# Mutating a nanobody against the anti-anti-sigma regulatory factor of Rhizorhapis

Target, the Rhizorhapis anti-anti-sigma regulatory factor: MKTINLPDVIDRTVATGLALELSDALGGNDGLIINAAKVRQIGQCGLQLLVSAALTSVRREQSFAIAEPSDAFAGAVRIAGLQRHLSGHAVQAL

Starting nanobody, numbered sequentially along the chain: DVQLQESGGGSVQAGGSLTLSCTASGLVDDIYIMGWYRQAPGKERELIATIDDDGEILYKDSVQGRFIITRDNTGDNTKSTVTLQMNRLKPEDTAVYYCNTLDLDTLEATWGQGTRVTVSS

Structure prediction before any mutation:
Amino acid sequence: MKTINLPDVIDRTVATGLALELSDALGGNDGLIINAAKVRQIGQCGLQLLVSAALTSVRREQSFAIAEPSDAFAGAVRIAGLQRHLSGHAVQAL
Amino acid sequence: DVQLQESGGGSVQAGGSLTLSCTASGLVDDIYIMGWYRQAPGKERELIATIDDDGEILYKDSVQGRFIITRDNTGDNTKSTVTLQMNRLKPEDTAVYYCNTLDLDTLEATWGQGTRVTVSS
């Protein structure tokens, strides 16, 4: 199980590094947890990367979850209409 | 399947210039970020420059103004070439430089084999 802790602001500059980190975590075949507790802002680029990770996890039969979503993160997901992709159960870090 | 062909590199004295080239083939329908990373002996691999499909560029601060990344799509949507022009090279730029593609739809990354750059003082 791999955990990625999102930073407070996820803009286009941060998104490149996030994409590489997600790609590496998905290659591990251990399942993926995205901790969104610190997120204050997340843009469309960041949301699309998380959707890509969720869909790829489904294709690979790996678990994927959003943990501890901040109010800002949950609001961004709702405004973008992405709850079906990014509404997992909350999972405490092991 | 994405394949990368890297070229360029070699040895140069400080203040000199080198050009690295990377051609990615096997690209299909997706949005890609291409870029260059480097790894110096005993250091972790670090991002140098990236360019996305919209032409947006990111540089590591220490190379800003000295390195220029460009991307040339040949009109064939299965190939893309990225060039890194490295000017005013310093000994601290000595490293193995890796080309990278990242498919943003699948999050699959492809890495080149690496190109050695040596800058002598």

Structures and outcomes alike were computed rather than measured, with each effect judged by comparing predicted interfaces.

## I33R/E108A

The first variant, I33R/E108A, had lower predicted affinity than the starting design, which remained the baseline. Originally, I33 in the binder's CDR1 rested against target T16, and E108 in CDR3 formed a salt bridge with target R60. The variant could not be placed reliably on the target. Either a long, charged side chain at 33 or the missing carboxylate at 108 could have been responsible.

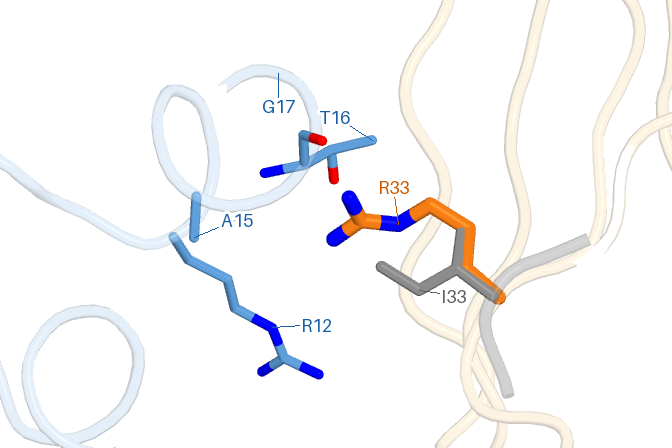
I33R, with the variant laid onto the earlier design's pose, near target R12, A15, T16 and G17 (old side chain gray, new one orange, target residues blue). Only one of the repeated predictions is pictured each time, with dashes for its possible hydrogen bonds; the text follows the consensus of the predictions, so the two can differ.

## I33L

With I33L, predicted affinity increased greatly, and this variant became the baseline. Isoleucine had contacted only target T16, whereas leucine also reached L20. New contacts formed elsewhere too: binder Y32 with target A19, binder D54 with target R12, and binder L104 with target Q48. Leucine branches one carbon farther from the backbone than isoleucine, a shape that probably fitted this helical surface better and let the surrounding loops settle.

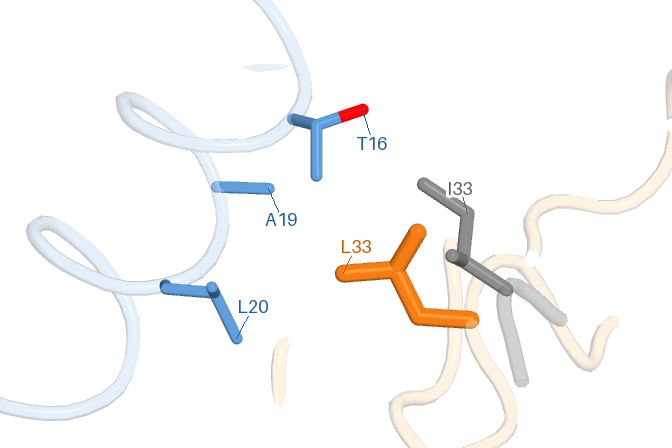
I33L with target T16, A19 and L20.

## D30N/A109K

D30N/A109K sent computed binding sharply up, and both mutations were carried forward. Binder position 30, in CDR1, had no persistent target contact as either residue. In CDR3, A109 had only grazed target S23, while K109 formed a salt bridge with target D24. Binder L102 lost its contacts with target A19 and S23. The new charge pair was the likelier source of the gain, although this variant could not separate the two mutations.

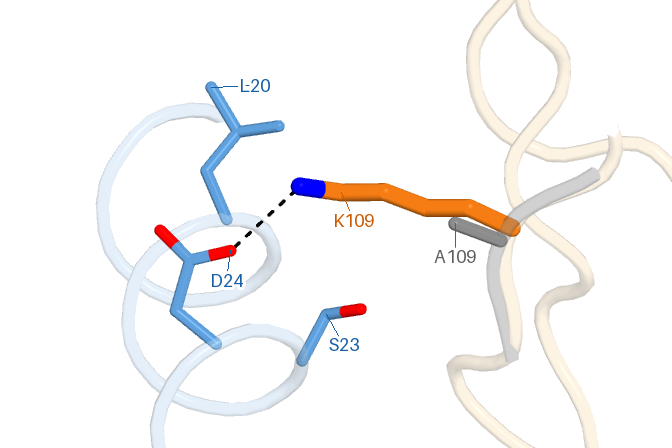
A109K with target L20, S23 and D24.

## E56F

Predicted binding was essentially unchanged by E56F, so the baseline stayed. In the binder's CDR2, E56 had touched and hydrogen-bonded to target T13. Phenylalanine gave up that bond but lay against both R12 and T13. Binder L58 and L102 gained contacts, while binder D53 lost its salt bridge to target R12 and binder D54 its packing there. Added nonpolar contact seemed roughly to offset the losses.

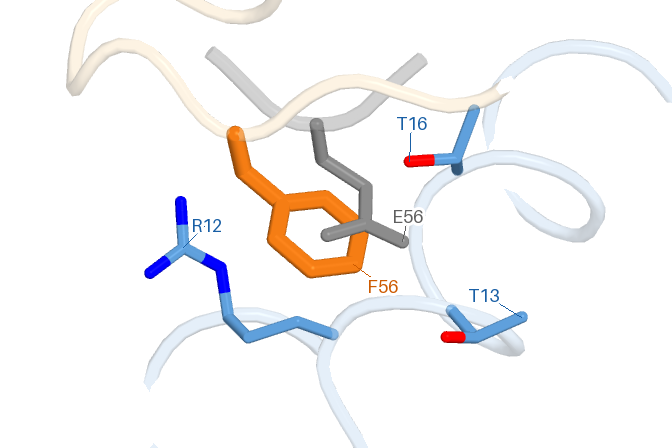
E56F with target R12, T13 and T16.

## D53F/D54N

For D53F/D54N the predicted effect was negative, and the variant was dropped. Both CDR2 aspartates had formed salt bridges with target R12. F53 found no lasting partner, and N54 only brushed the arginine. Binder D52 lost its bridge to R12 as well, and binder E56 its packing against target T13. Losing all three charge pairs, with little in return, plausibly loosened this loop's hold.

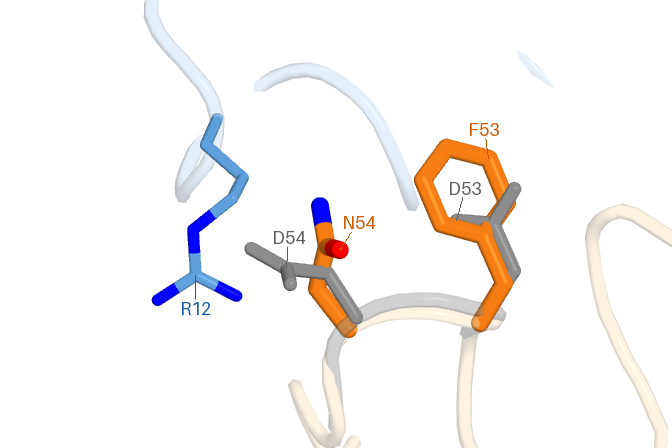
D54N and D53F with target R12.

## D54W

D54W left predicted affinity about where it was and was not kept. Binder D54 had both leaned against target R12 and paired with its charge, whereas tryptophan kept only the packing. This salt bridge therefore appeared replaceable, perhaps because a broad aromatic ring can lie favorably along an arginine and other aspartates remained nearby.

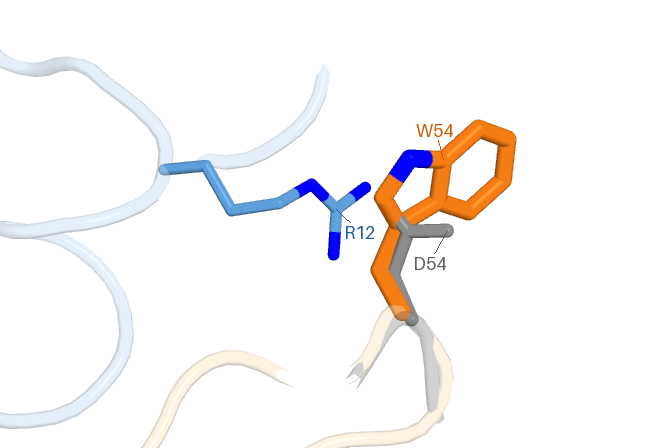
D54W with target R12.

## D52W/D53Y

Predicted binding was reduced with D52W/D53Y, leaving the baseline in place. Both CDR2 positions gave up salt bridges to target R12. Y53 made no consistent contact, but W52 lay against target R12, A15 and T16 and hydrogen-bonded to T16. Meanwhile, binder Y32 lost its contacts with target A19, C45 and L49. The bulky tryptophan may have displaced that tyrosine, showing how a residue can gain contacts at a neighbor's expense, though D53Y may also have contributed.

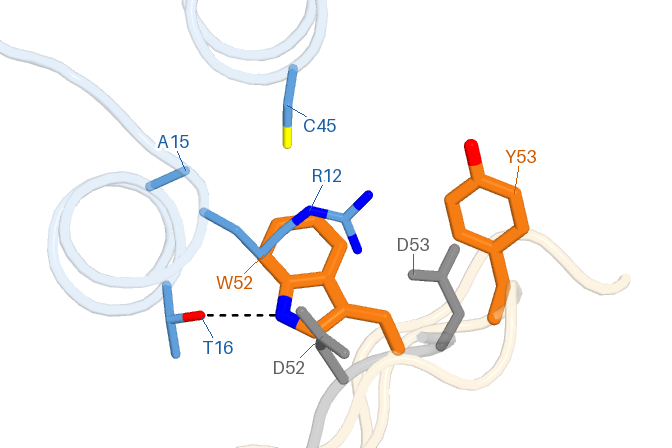
D52W and D53Y with target R12, A15, T16 and C45.

## D52T/L107E

Computed binding went down steeply for D52T/L107E, which was discarded. In the baseline, binder D52 paired with target R12, while L107 in CDR3 nestled among target L22, S23, L26, S52 and A53 and made a backbone hydrogen bond to S23. The variant yielded no trustworthy binding arrangement. Burying a carboxylate in a largely nonpolar pocket is costly, which made L107E the stronger suspect, but it was not tested alone.

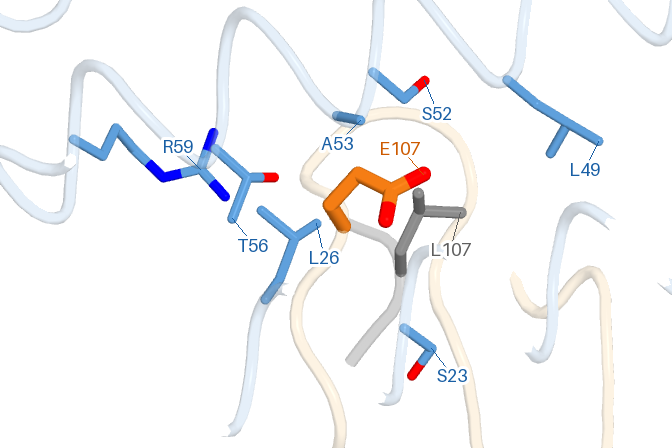
L107E with target S23, L26, L49, S52, A53, T56 and R59.

## L33A/L104T

L33A/L104T gave much lower predicted affinity and was set aside. Alanine at binder position 33 no longer held on to target T16 or L20. In CDR3, T104 kept the backbone hydrogen bond to target S52 but lost leucine's contact with Q48. Binder Y32 gained target T16 and lost C45, among other shifts. Shortening both leucines probably left the interface underfilled, although their separate shares were unknown.

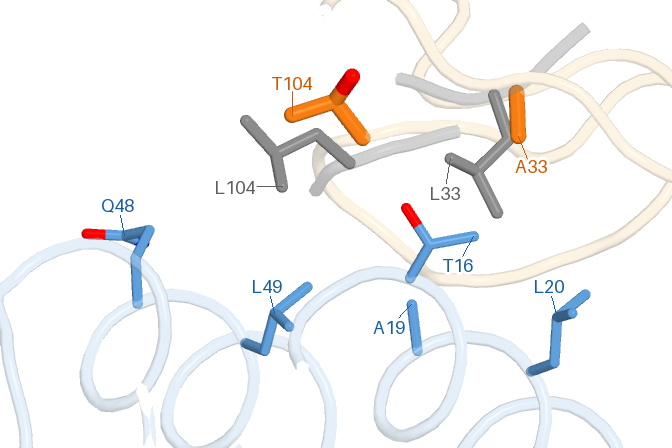
L104T and L33A with target T16, A19, L20, Q48 and L49.

## Y32R

The single mutation Y32R caused a large decrease in predicted affinity and was not adopted. The CDR1 tyrosine had lain against target A19, C45 and L49, while arginine made no stable contact. Binder D53, D54 and E56 also lost interactions with target R12 or T13, and new contacts from binder L102 and L107 did not compensate. This nonpolar patch appeared to suit a large aromatic ring far better than a flexible, charged chain.

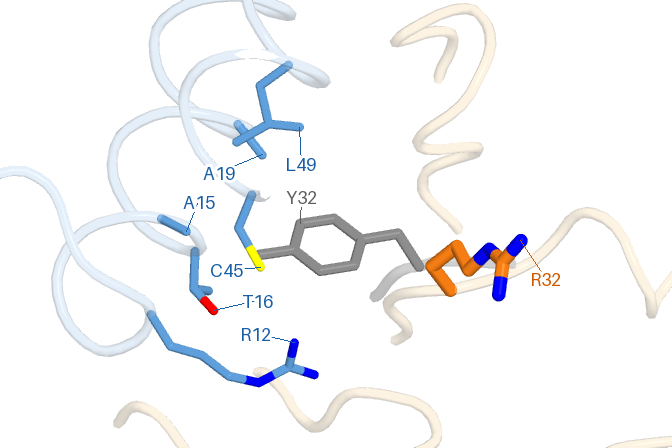
Y32R with target R12, A15, T16, A19, C45 and L49.

## K109V

Computed binding went down with K109V, so the baseline kept its lysine. Valine, short and uncharged, lost the salt bridge to target D24 and only skimmed target S23, much as the original alanine had. Because nothing else was mutated, this supported the inference that K109 contributed to the gain from D30N/A109K.

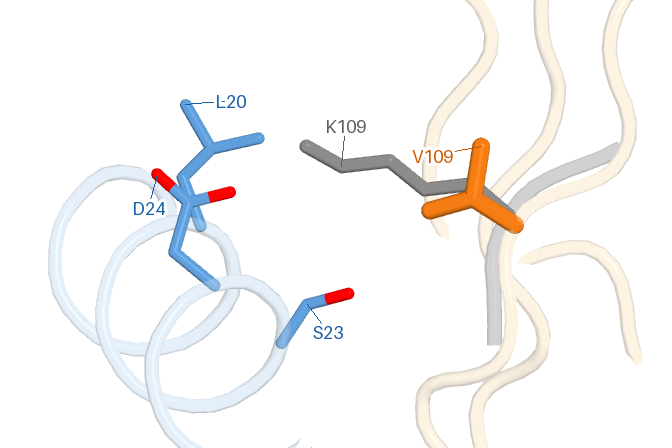
K109V with target L20, S23 and D24.

## D105S

D105S had a roughly neutral predicted effect and was not carried forward. Binder D105, in CDR3, had only glancing contact with target Q48, S52 and T56, and serine had similarly faint contact with S52, T56 and R59. The negative charge apparently did little here.

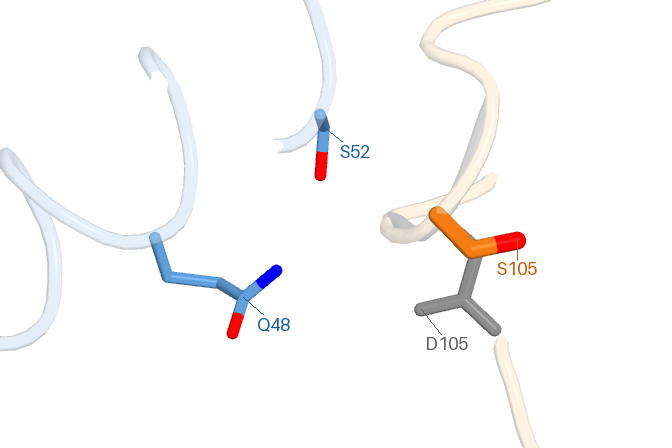
D105S with target Q48 and S52.

## D105Q

With D105Q, predicted binding again stayed about the same, as did the baseline. In place of aspartate's marginal contacts, binder Q105 showed a backbone hydrogen bond to target S52. Such a bond need not depend on a particular side chain, and it brought no evident benefit. The position seemed tolerant of different polar residues.

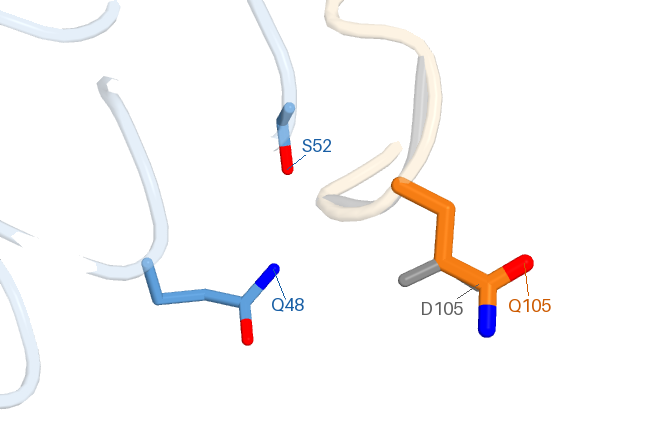
D105Q with target Q48 and S52.

## Y32H/D53E

Predicted affinity was far lower for Y32H/D53E, and neither mutation was kept. Binder H32 did not retain tyrosine's contacts with target A19, C45 and L49, and binder E53 did not retain the bridge to target R12, despite having the same charge. Binder E56 and L104 also lost packing, while L102 gained some. The resemblance to Y32R suggested that histidine, though aromatic, was too small and polar for the patch, but a cost from D53E could not be excluded.

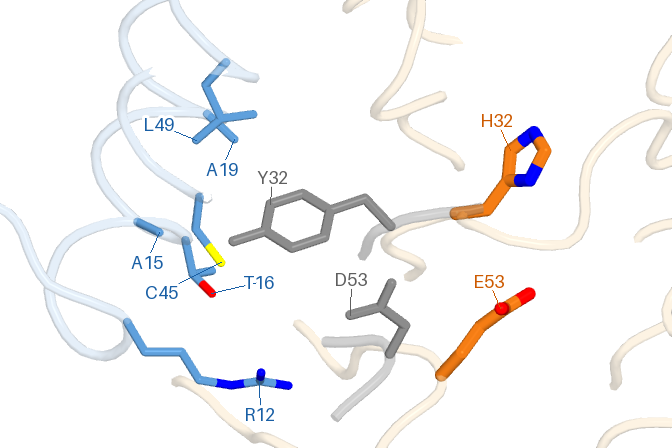
Y32H and D53E with target R12, A15, T16, A19, C45 and L49.

## L33V/L104Q

L33V/L104Q reduced predicted binding, so the baseline held. Binder V33 touched target T16 but fell short of L20, as isoleucine had. Binder Q104 preserved the backbone hydrogen bond to target S52 without leucine's packing against Q48. Binder Y32 again lost target C45, and binder E56 its packing against target T13. The loss was milder than with L33A/L104T, consistent with larger side chains filling more of the space, though neither mutation was isolated.

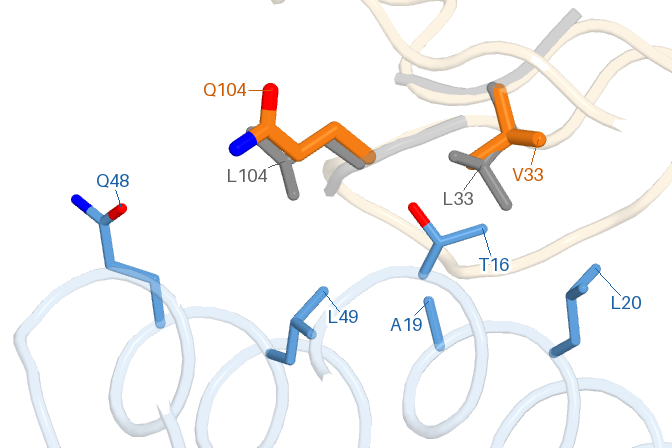
L104Q and L33V with target T16, A19, L20, Q48 and L49.

## D52A

Predicted binding improved with D52A, which became the new baseline. Alanine gave up binder D52's salt bridge to target R12 and made only slight contact with target T16. Binder D53 lost its bridge too, but binder E56 now lay against target R12, and binder L102 against target A19 and L20. Alanine's own contacts did not explain the gain. A small, neutral residue may have eased the crowding of negative charges in CDR2 and allowed closer packing elsewhere.

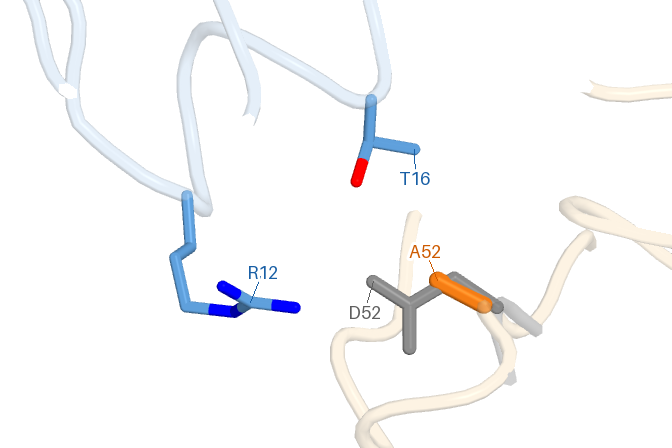
D52A with target R12 and T16.

## The resulting design

The best design overall carried D30N/I33L/D52A/A109K. Its predicted affinity was much higher than that of the starting nanobody, and its interface was modelled with confidence.

Final sequence: DVQLQESGGGSVQAGGSLTLSCTASGLVDNIYLMGWYRQAPGKERELIATIADDGEILYKDSVQGRFIITRDNTGDNTKSTVTLQMNRLKPEDTAVYYCNTLDLDTLEKTWGQGTRVTVSS

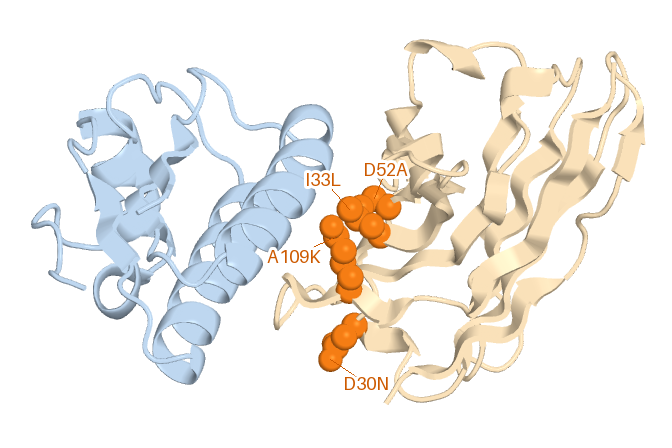
The whole final complex, with the target pale blue, the binder pale orange and the side chains that differ from the start as orange spheres.

## What this target wants from a binder

The predictions favored well-fitted nonpolar side chains against the target's helices. In the binder, that meant tyrosine at 32 for target A19, C45 and L49, and leucine at 33 for target T16 and L20. Binder L107 filled the pocket around target L22, L26 and A53, with binder L102 on target A19 and L20 and binder L104 against target Q48. The evidence was firmest for positions 32 and 33, where single mutations had large effects.

Polar contacts complemented this packing. The predictions favored lysine at binder 109 opposite target D24. The best design also retained the bridge from binder E108 to target R60, and backbone hydrogen bonds from binder L104, T106 and L107 to target S52, T56 and S23, respectively. Near target R12, more salt bridges were not necessarily better: alanine was preferred to aspartate at binder 52, leaving D54 to pair with the arginine. Binder 54 and 56 each tolerated an aromatic residue, and 105 accepted other polar ones, all without predicted gain.

The predictions argued against arginine at binder 32 and against losing the lysine at 109. Less certainly, since these came from paired mutations, they disfavored histidine at 32, charge at 33 or 107, replacing the leucines at 33 and 104 with smaller or polar residues, bulky rings at 52 and 53, and removing the aspartates at 53 and 54 together.